Editing a Nanobody Against Dihydrodipicolinate Reductase

The surface covered by this nanobody was made mostly of beta strands, with nonpolar and aromatic side chains lying beside arginines, a lysine and several acidic residues. It belonged to dihydrodipicolinate reductase from Rhodobacterales, and the sequence used may represent a single domain. All structures and binding effects described here came from calculation, not from experiment.

Target sequence: MSDKLIWQRINNVGMFCEQITGKHLTSGGLEFVIYPDGRISGTADGQKFSGSWVWRDGFFCRKAELEGKDLGVDCEVIEISNDQMRYTRDKGMGDSAVVEIGKSVPG

Starting nanobody: EVQLVESGGGLVQAGGSLRLFCAASGFTVSKYDMAWLRQAPGKRREWVALILNSGVIHYADSVKDRFTISRDNAKNTVSLQMNSLKPEDTAIYFCARWGSFGPTLWGQGTQVTVSS

Predicted structure:
Amino acid sequence: MSDKLIWQRINNVGMFCEQITGKHLTSGGLEFVIYPDGRISGTADGQKFSGSWVWRDGFFCRKAELEGKDLGVDCEVIEISNDQMRYTRDKGMGDSAVVEIGKSVPG
Amino acid sequence: EVQLVESGGGLVQAGGSLRLFCAASGFTVSKYDMAWLRQAPGKRREWVALILNSGVIHYADSVKDRFTISRDNAKNTVSLQMNSLKPEDTAIYFCARWGSFGPTLWGQGTQVTVSS
Repeated sequence: MSDKLIWQRINNVGMFCEQITGKHLTSGGLEFVIYPDGRISGTADGQKFSGSWVWRDGFFCRKAELEGKDLGVDCEVIEISNDQMRYTRDKGMGDSAVVEIGKSVPG
Repeated sequence: EVQLVESGGGLVQAGGSLRLFCAASGFTVSKYDMAWLRQAPGKRREWVALILNSGVIHYADSVKDRFTISRDNAKNTVSLQMNSLKPEDTAIYFCARWGSFGPTLWGQGTQVTVSS
């Protein structure tokens, strides 16, 4: 029996790298990649953002900038369902968003 | 249910001023990063101002020193004071809740038209 969306939390960096890093992540005007080397780059409606991440205590912790402006640090719960990733700010207590997990980036 | 409703748009001459308001319901604005974005005809939507939940404020270079974002926690609103308006500021302006990498919720927008 096929279920609709069943979200499973990614609790370790190995699974995160296997399932998420190096792939196009998209939703509407948002497009980004989380690289296995700790980089993040992308655009939101054509405006560039970049950042860095580490995996810490079961969370995706990132520091980000929007066109050079510091957005601060946030540690997030990462969940996966089929070809979708959900990320939830403030260690799962904050705002959440869903992106489509696309093809691996070249190189 | 969560909702953002923008107001305060209109027609104004170049050099004039206008104040936009964003009323939030279903959540507390001070607990989130909030933004104003705009979309001119035929152009991509772009952010113009951010107020982080920490209170840190950022502006796009094109509007810096002319626009001021603020929030009123008692009224659960975010505002954008726009001074020294130029024709290129003509756009639909959107209030948004800003997620980790971009907006996650926005309203239907309010039109601002700056005539020369």

Residues are numbered sequentially along each chain, not by an antibody convention. In the starting model, the binder's third complementarity-determining loop, CDR3, set Phe101 among the target's Leu30, Phe32, Ile40, Phe49, Phe60 and Tyr87. CDR1 approached the target's Arg89 and Asp95, while CDR2 and the framework lay along the target's stretch from Leu66 to Leu71. Each variant was made from the best design so far, the incumbent, and compared with it.

The first edit was aspartate in place of Tyr32, in CDR1, and its predicted effect was a looser hold on the target. The tyrosine had rested against the target's Asp95, whereas the variant could not be placed with confidence. Trading a broad ring for a negative charge beside another carboxylate may have been costly in this setting. The starting design stayed.

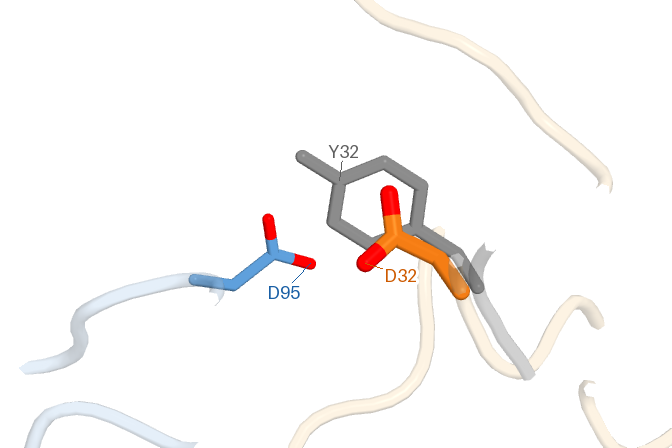
Aspartate in place of binder Tyr32 near target Asp95, with the old side chain gray, the new one orange and the target's residues blue. Here and below, any dashes link polar atoms that lie close in one sampled model; some don't hold up in repeat predictions, and the text doesn't count them.

With isoleucine in place of Asn53, in CDR2, predicted binding improved. Neither side chain made a lasting contact with the target, and the only difference elsewhere was that the binder's Ser100 stopped packing against the target's Arg89. The contacts did not explain the gain. This variant became the incumbent.

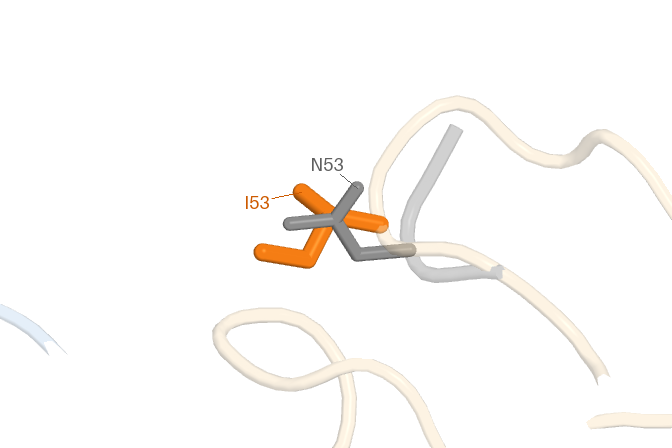
Isoleucine in place of binder Asn53, with no target residue near enough to draw.

In a variant that put aspartate in place of Tyr32 on this new background, the modelled bond with the target was far weaker than in the incumbent. The ring's contact with the target's Asp95 was again given up, and no reliable binding arrangement emerged. Ile53 had evidently not made the edit tolerable, and Tyr32 was retained.

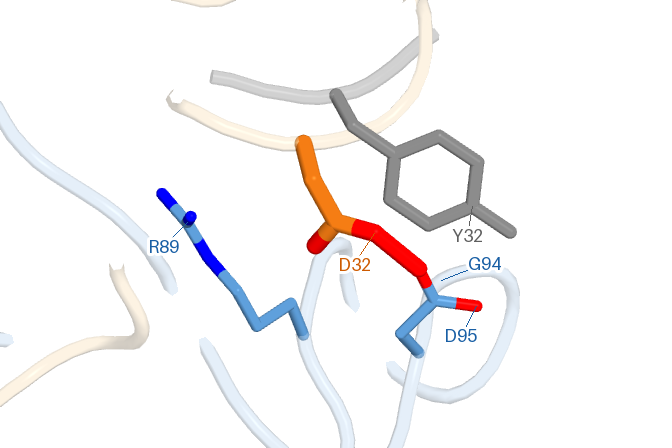
Aspartate in place of binder Tyr32, shown with target Arg89, Gly94 and Asp95.

Leucine in place of Phe101, in CDR3, was predicted to loosen the hold greatly. The phenylalanine had nestled among the target's Leu30, Phe32, Ile40, Phe49 and Tyr87, while the leucine variant had no dependable fit. Leucine is also hydrophobic, but it is smaller and lacks a flat face, so it probably filled this aromatic pocket poorly. The edit was dropped.

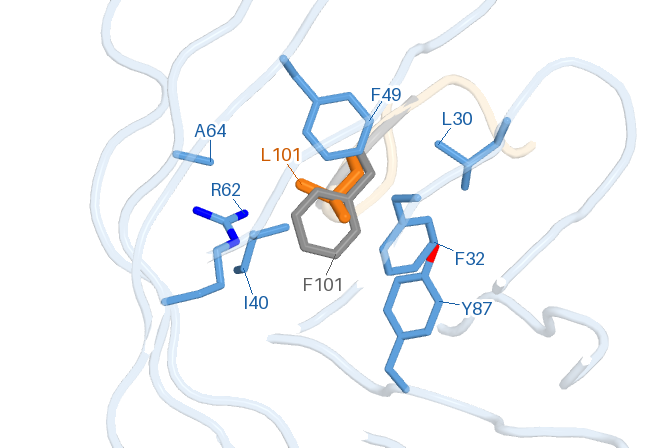
Leucine in place of binder Phe101, among target Leu30, Phe32, Ile40, Phe49 and Tyr87.

With serine in place of Gly102, also in CDR3, computed binding improved. The glycine had only grazed the target's Ala44, but the serine packed against the target's Leu30. The binder's Phe101 left Leu30 and picked up the target's Arg62 and Ala64, and a backbone hydrogen bond to the target's Arg89 passed from the binder's Trp98 to Gly99. Serine adds a little surface and restricts the backbone, so it may have helped by reseating the loop. Ser102 was carried forward.

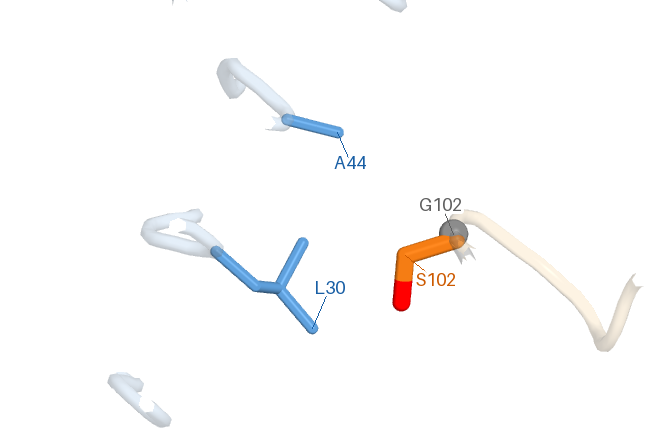
Serine in place of binder Gly102, beside target Leu30 and Ala44.

In the variant with asparagine in place of Asp33, arginine in place of His58 and threonine in place of Ser100, the predicted bond was far weaker than in the incumbent. In CDR1, Asp33 had formed a salt bridge with the target's Arg89. In CDR2, His58 had lain against the target's Lys69 and hydrogen-bonded to the backbone of its Asp70. In CDR3, Ser100 had hydrogen-bonded to the target's Arg62 and Glu76 and touched its Tyr87. The variant's placement was uncertain. A lost charge, a new positive charge near a lysine and an extra methyl in a polar site were all plausible causes, but they could not be separated. None of the edits was kept.

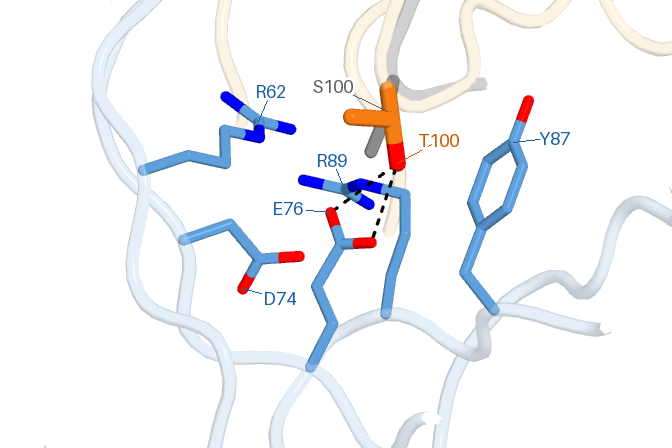
Threonine in place of binder Ser100, with target Arg62, Glu76, Tyr87 and Arg89.

The next edit, isoleucine in place of Gly99 in CDR3, made the predicted hold much looser. The glycine's backbone had hydrogen-bonded to the target's Arg89, and the variant yielded no trustworthy complex. A branched side chain may have been hard to accommodate with the surrounding residues as they stood. The incumbent was unchanged.

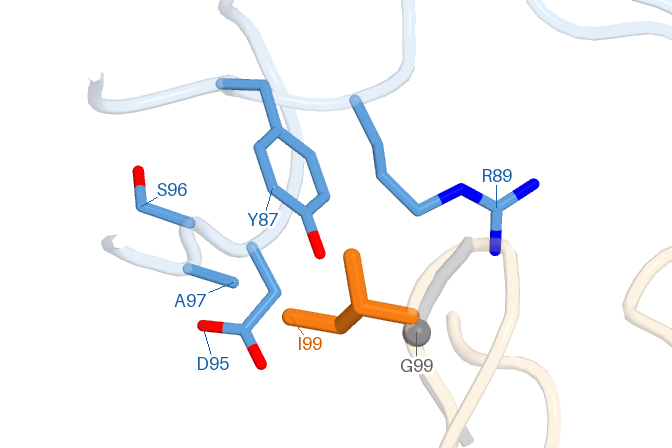
Isoleucine in place of binder Gly99, near target Tyr87, Arg89 and Asp95 to Ala97.

With aspartate in place of Tyr32, glutamine in place of Tyr59 and isoleucine in place of Gly99, predicted binding improved. Where glycine had offered a backbone hydrogen bond, Ile99 spread across the target's Tyr87, Arg89, Asp95, Ser96 and Ala97. Asp32 still touched the target's Asp95, despite their like charges, and formed a salt bridge with its Arg89. Gln59, in CDR2, merely brushed the target's Lys69, as the tyrosine had. Meanwhile the binder's Asp33 lost its bridge to Arg89, its Phe101 lost contact with Tyr87, and its Thr104 lost a hydrogen bond to Asp95.

Asp32 and Ile99 had each fared badly alone, so the edits appeared to depend on their context. Perhaps removing the tyrosine made room for isoleucine while the aspartate took over the pairing with Arg89, although a contribution from Gln59 could not be excluded. All three passed into the incumbent.

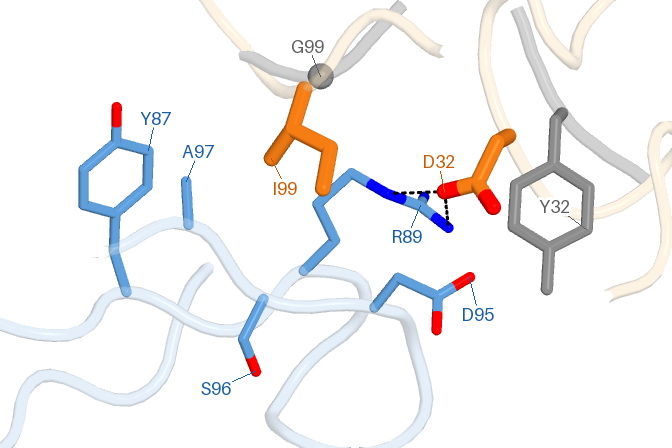
Isoleucine in place of binder Gly99 and aspartate in place of binder Tyr32, with target Tyr87, Arg89 and Asp95 to Ala97.

When this design received leucine in place of Phe101, the modelled bond was far weaker than in the incumbent. The ring had by now been lying against the target's Phe32, Ile40, Phe49, Arg62 and Ala64, and without it no convincing placement was found. The same result on two backgrounds suggested that the pocket needed more than hydrophobicity. Phe101 stayed.

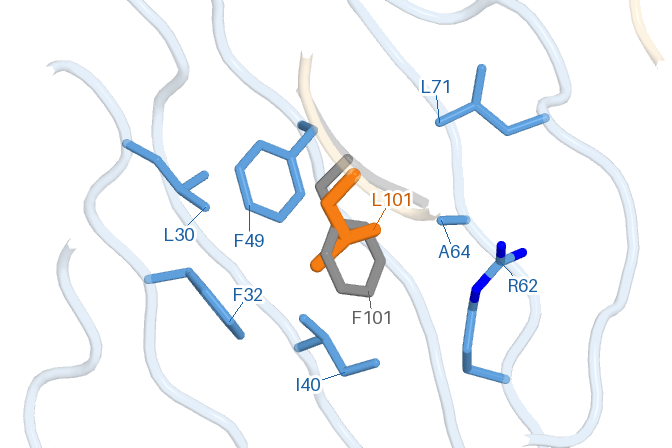
Leucine in place of binder Phe101, with target Phe32, Ile40, Phe49, Arg62 and Ala64.

Leucine in place of Arg97, leucine in place of Trp98 and tyrosine in place of Phe101 together loosened the predicted hold sharply. Among these CDR3 residues, Arg97 had packed against the target's Asp95 and formed a salt bridge with it, Trp98 had covered the target's Leu66, and Phe101 had occupied the pocket. The variant had no well-defined position. Losing the charge pair or the large indole could account for that, but no single edit could be blamed, and the set was discarded.

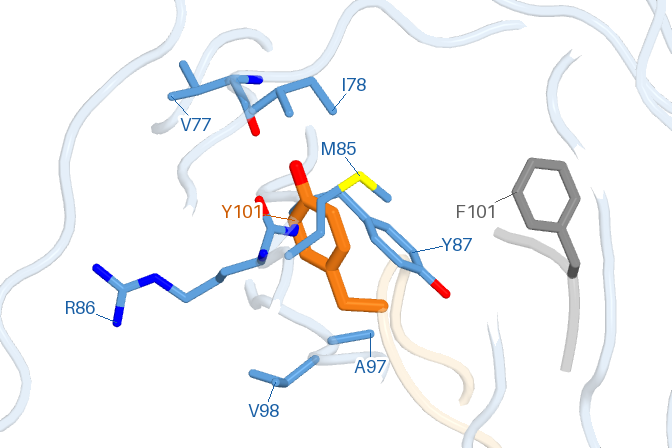
Tyrosine in place of binder Phe101, with the variant laid onto the earlier design's pose and target Val77, Ile78, Met85, Arg86, Tyr87, Ala97 and Val98 drawn.

With lysine in place of Phe27, in CDR1, predicted binding weakened greatly. The phenylalanine had no persistent contact with the target, whereas the lysine formed a salt bridge with its Asp95. The binder's Asp33 also regained its bridge to the target's Arg89, though the binder's Asp32 stopped packing on Asp95. These contacts did not account for so large a loss. A phenylalanine here commonly supports CDR1 from within, and that support may have outweighed the new charge pairs. Phe27 was retained.

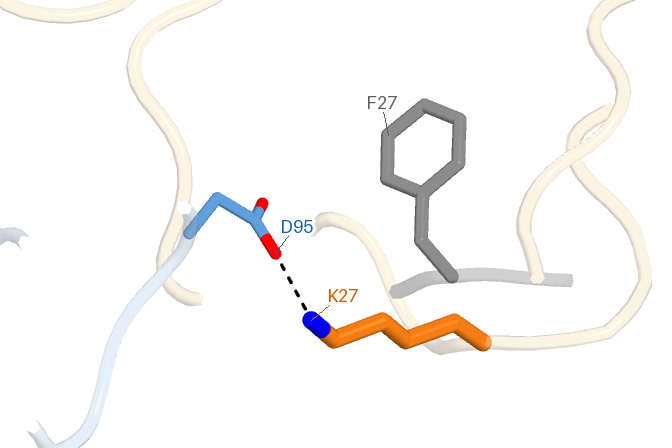
Lysine in place of binder Phe27, with target Asp95.

In the variant with phenylalanine in place of Leu50 and proline in place of Ile99, the computed bond was much weaker than in the incumbent. Leu50, in CDR2, had only skimmed the target's Leu71, while Ile99 had covered the target's Tyr87, Arg89 and Asp95 to Ala97. No credible arrangement replaced these contacts. The ring might have crowded its neighbours, or proline might have bent CDR3 and covered less surface. Neither edit was kept.

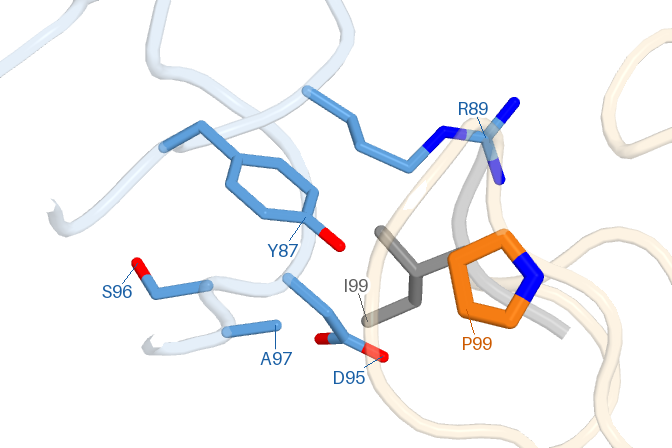
Proline in place of binder Ile99, near target Tyr87, Arg89 and Asp95 to Ala97.

The effect of glutamate in place of Asp32 was a looser predicted hold. Like aspartate, glutamate formed a salt bridge with the target's Arg89 and sat against the like-charged Asp95. The binder's Ile99, however, no longer packed on Arg89. The longer side chain may have preserved the charge pair while disturbing the packing next to it. Asp32 stayed.

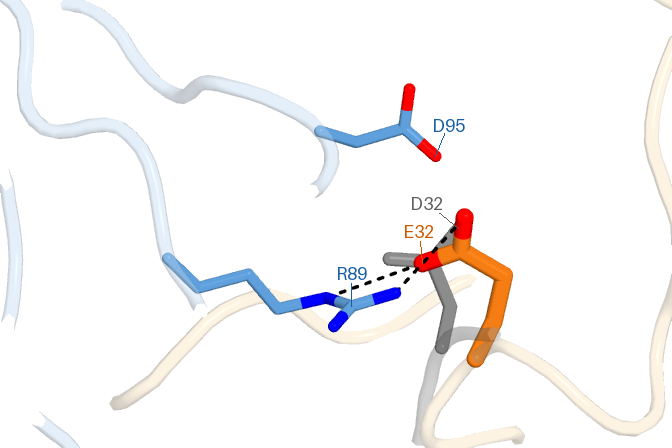
Glutamate in place of binder Asp32, with target Arg89 and Asp95.

With tyrosine in place of Leu50, predicted binding fell steeply. Leucine had made only glancing contact with the target's Leu71, yet the larger residue left the complex without a reliable model. Both variants with a ring here had now fared badly, this one with no other edit, which suggested too little room for a rigid aromatic group. The edit was dropped.

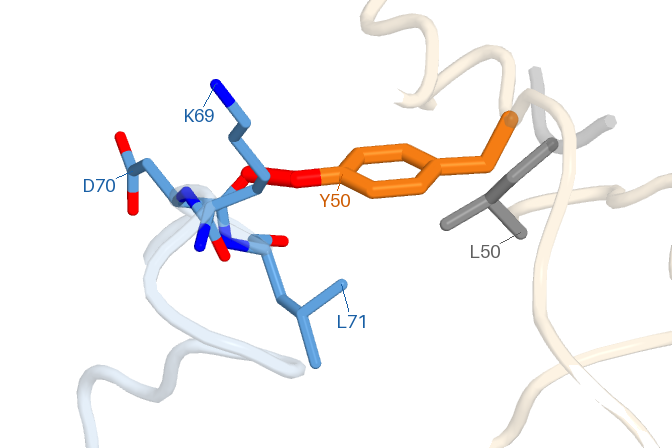
Tyrosine in place of binder Leu50, near target Lys69, Asp70 and Leu71.

In the variant with glycine in place of His58 and methionine in place of Ile99, the expected bond was far weaker than in the incumbent. Its position on the target was unresolved. Glycine removed the ring that had met the target's Lys69 and the backbone of its Asp70, and methionine put a flexible chain where a compact, branched one had covered the patch around the target's Tyr87 and Arg89. Either could have been responsible, and the incumbent stood.

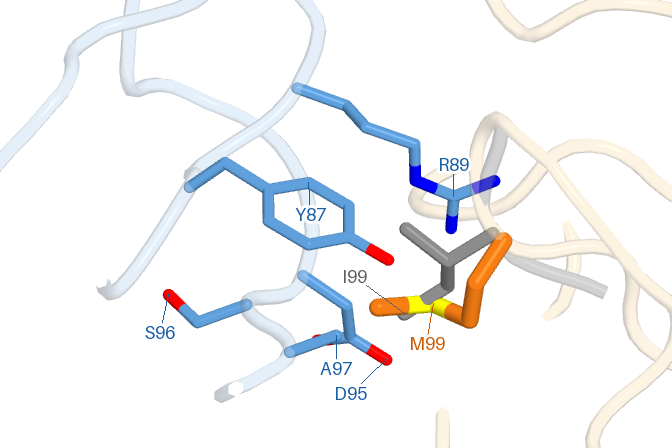
Methionine in place of binder Ile99, with target Tyr87, Arg89 and Asp95 to Ala97.

Methionine in place of Leu50 and tyrosine in place of Phe101 tightened the predicted hold. Met50 packed against the target's Leu71, which leucine had scarcely reached, perhaps because an unbranched chain could bend where a ring could not. Tyr101 kept the contacts with the target's Phe32, Phe49, Arg62 and Ala64 and exchanged Ile40 for Tyr87. The pocket could therefore accept tyrosine, which cast suspicion on the leucines at binder positions 97 and 98 in the earlier variant. The gain could not be divided between the two edits, and both were carried forward.

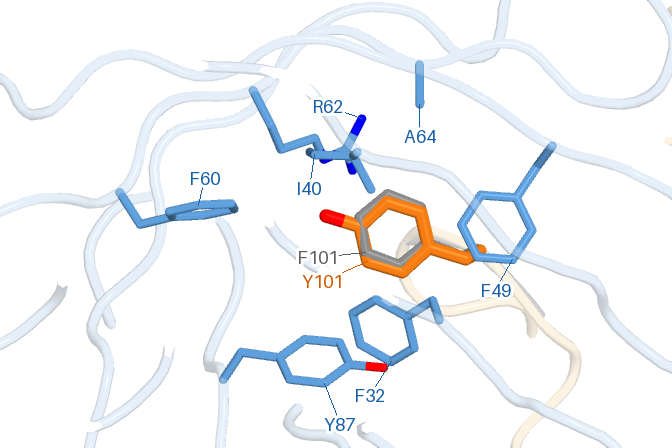
Tyrosine in place of binder Phe101, among target Phe32, Ile40, Phe49, Arg62, Ala64 and Tyr87.

With aspartate in place of His58, modelled binding weakened greatly. The histidine had packed against the target's Lys69 and Asp70 and hydrogen-bonded to the Asp70 backbone, and the variant could not be confidently positioned. Although aspartate might have paired with the lysine, it lacked the ring, could not ordinarily donate a hydrogen bond, and brought a negative charge near Asp70. His58 was kept.

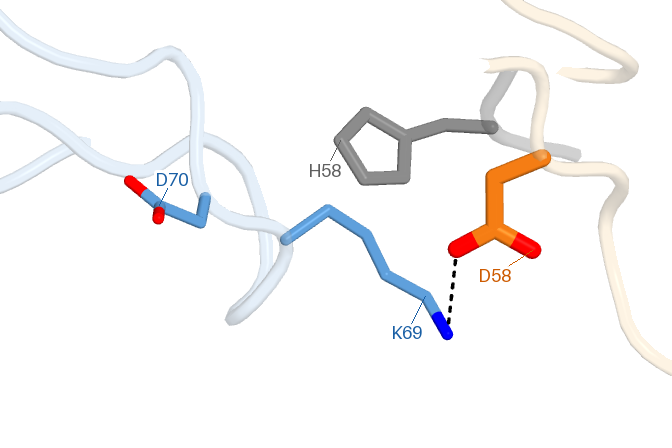
Aspartate in place of binder His58, beside target Lys69 and Asp70.

The best design overall was thus the incumbent carrying Asp32, Met50, Ile53, Gln59, Ile99, Tyr101 and Ser102. It was predicted to bind far better than the start, and its interface was modelled with confidence.

Final nanobody: EVQLVESGGGLVQAGGSLRLFCAASGFTVSKDDMAWLRQAPGKRREWVAMILISGVIHQADSVKDRFTISRDNAKNTVSLQMNSLKPEDTAIYFCARWISYSPTLWGQGTQVTVSS

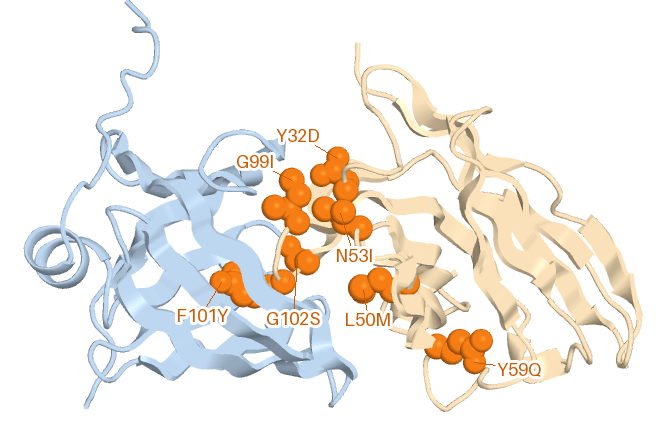
The final complex, with the target pale blue, the binder pale orange and the side chains that differ from the start as orange spheres.

For this target, the predictions favored an interface centred on CDR3, with an aromatic ring at binder position 101 in the pocket formed by the target's Phe32, Phe49, Arg62, Ala64 and Tyr87. Beside it they favored serine at 102 against the target's Leu30, and isoleucine at 99 when accompanied by Asp32 and Gln59. At position 32 the shorter acid was preferred to glutamate, although its salt bridge to the target's Arg89 was absent from the final model. In CDR2 they favored histidine at 58, flexible methionine at 50 (tested only alongside Tyr101) and, for no evident reason, isoleucine at 53.

The binder's Arg97 paired with the target's Asp95, its Trp98 covered Leu66, and its Ser100 hydrogen-bonded to Arg62 and Glu76, though none was tested singly. The unedited framework added packing from Arg44 and Trp47, and salt bridges from Arg45 and Asp61 to the target's Asp45 and Lys69. The predictions went against leucine at binder position 101, a ring at 50, replacement of His58, lysine at 27 despite its salt bridge, and either Asp32 or Ile99 introduced alone.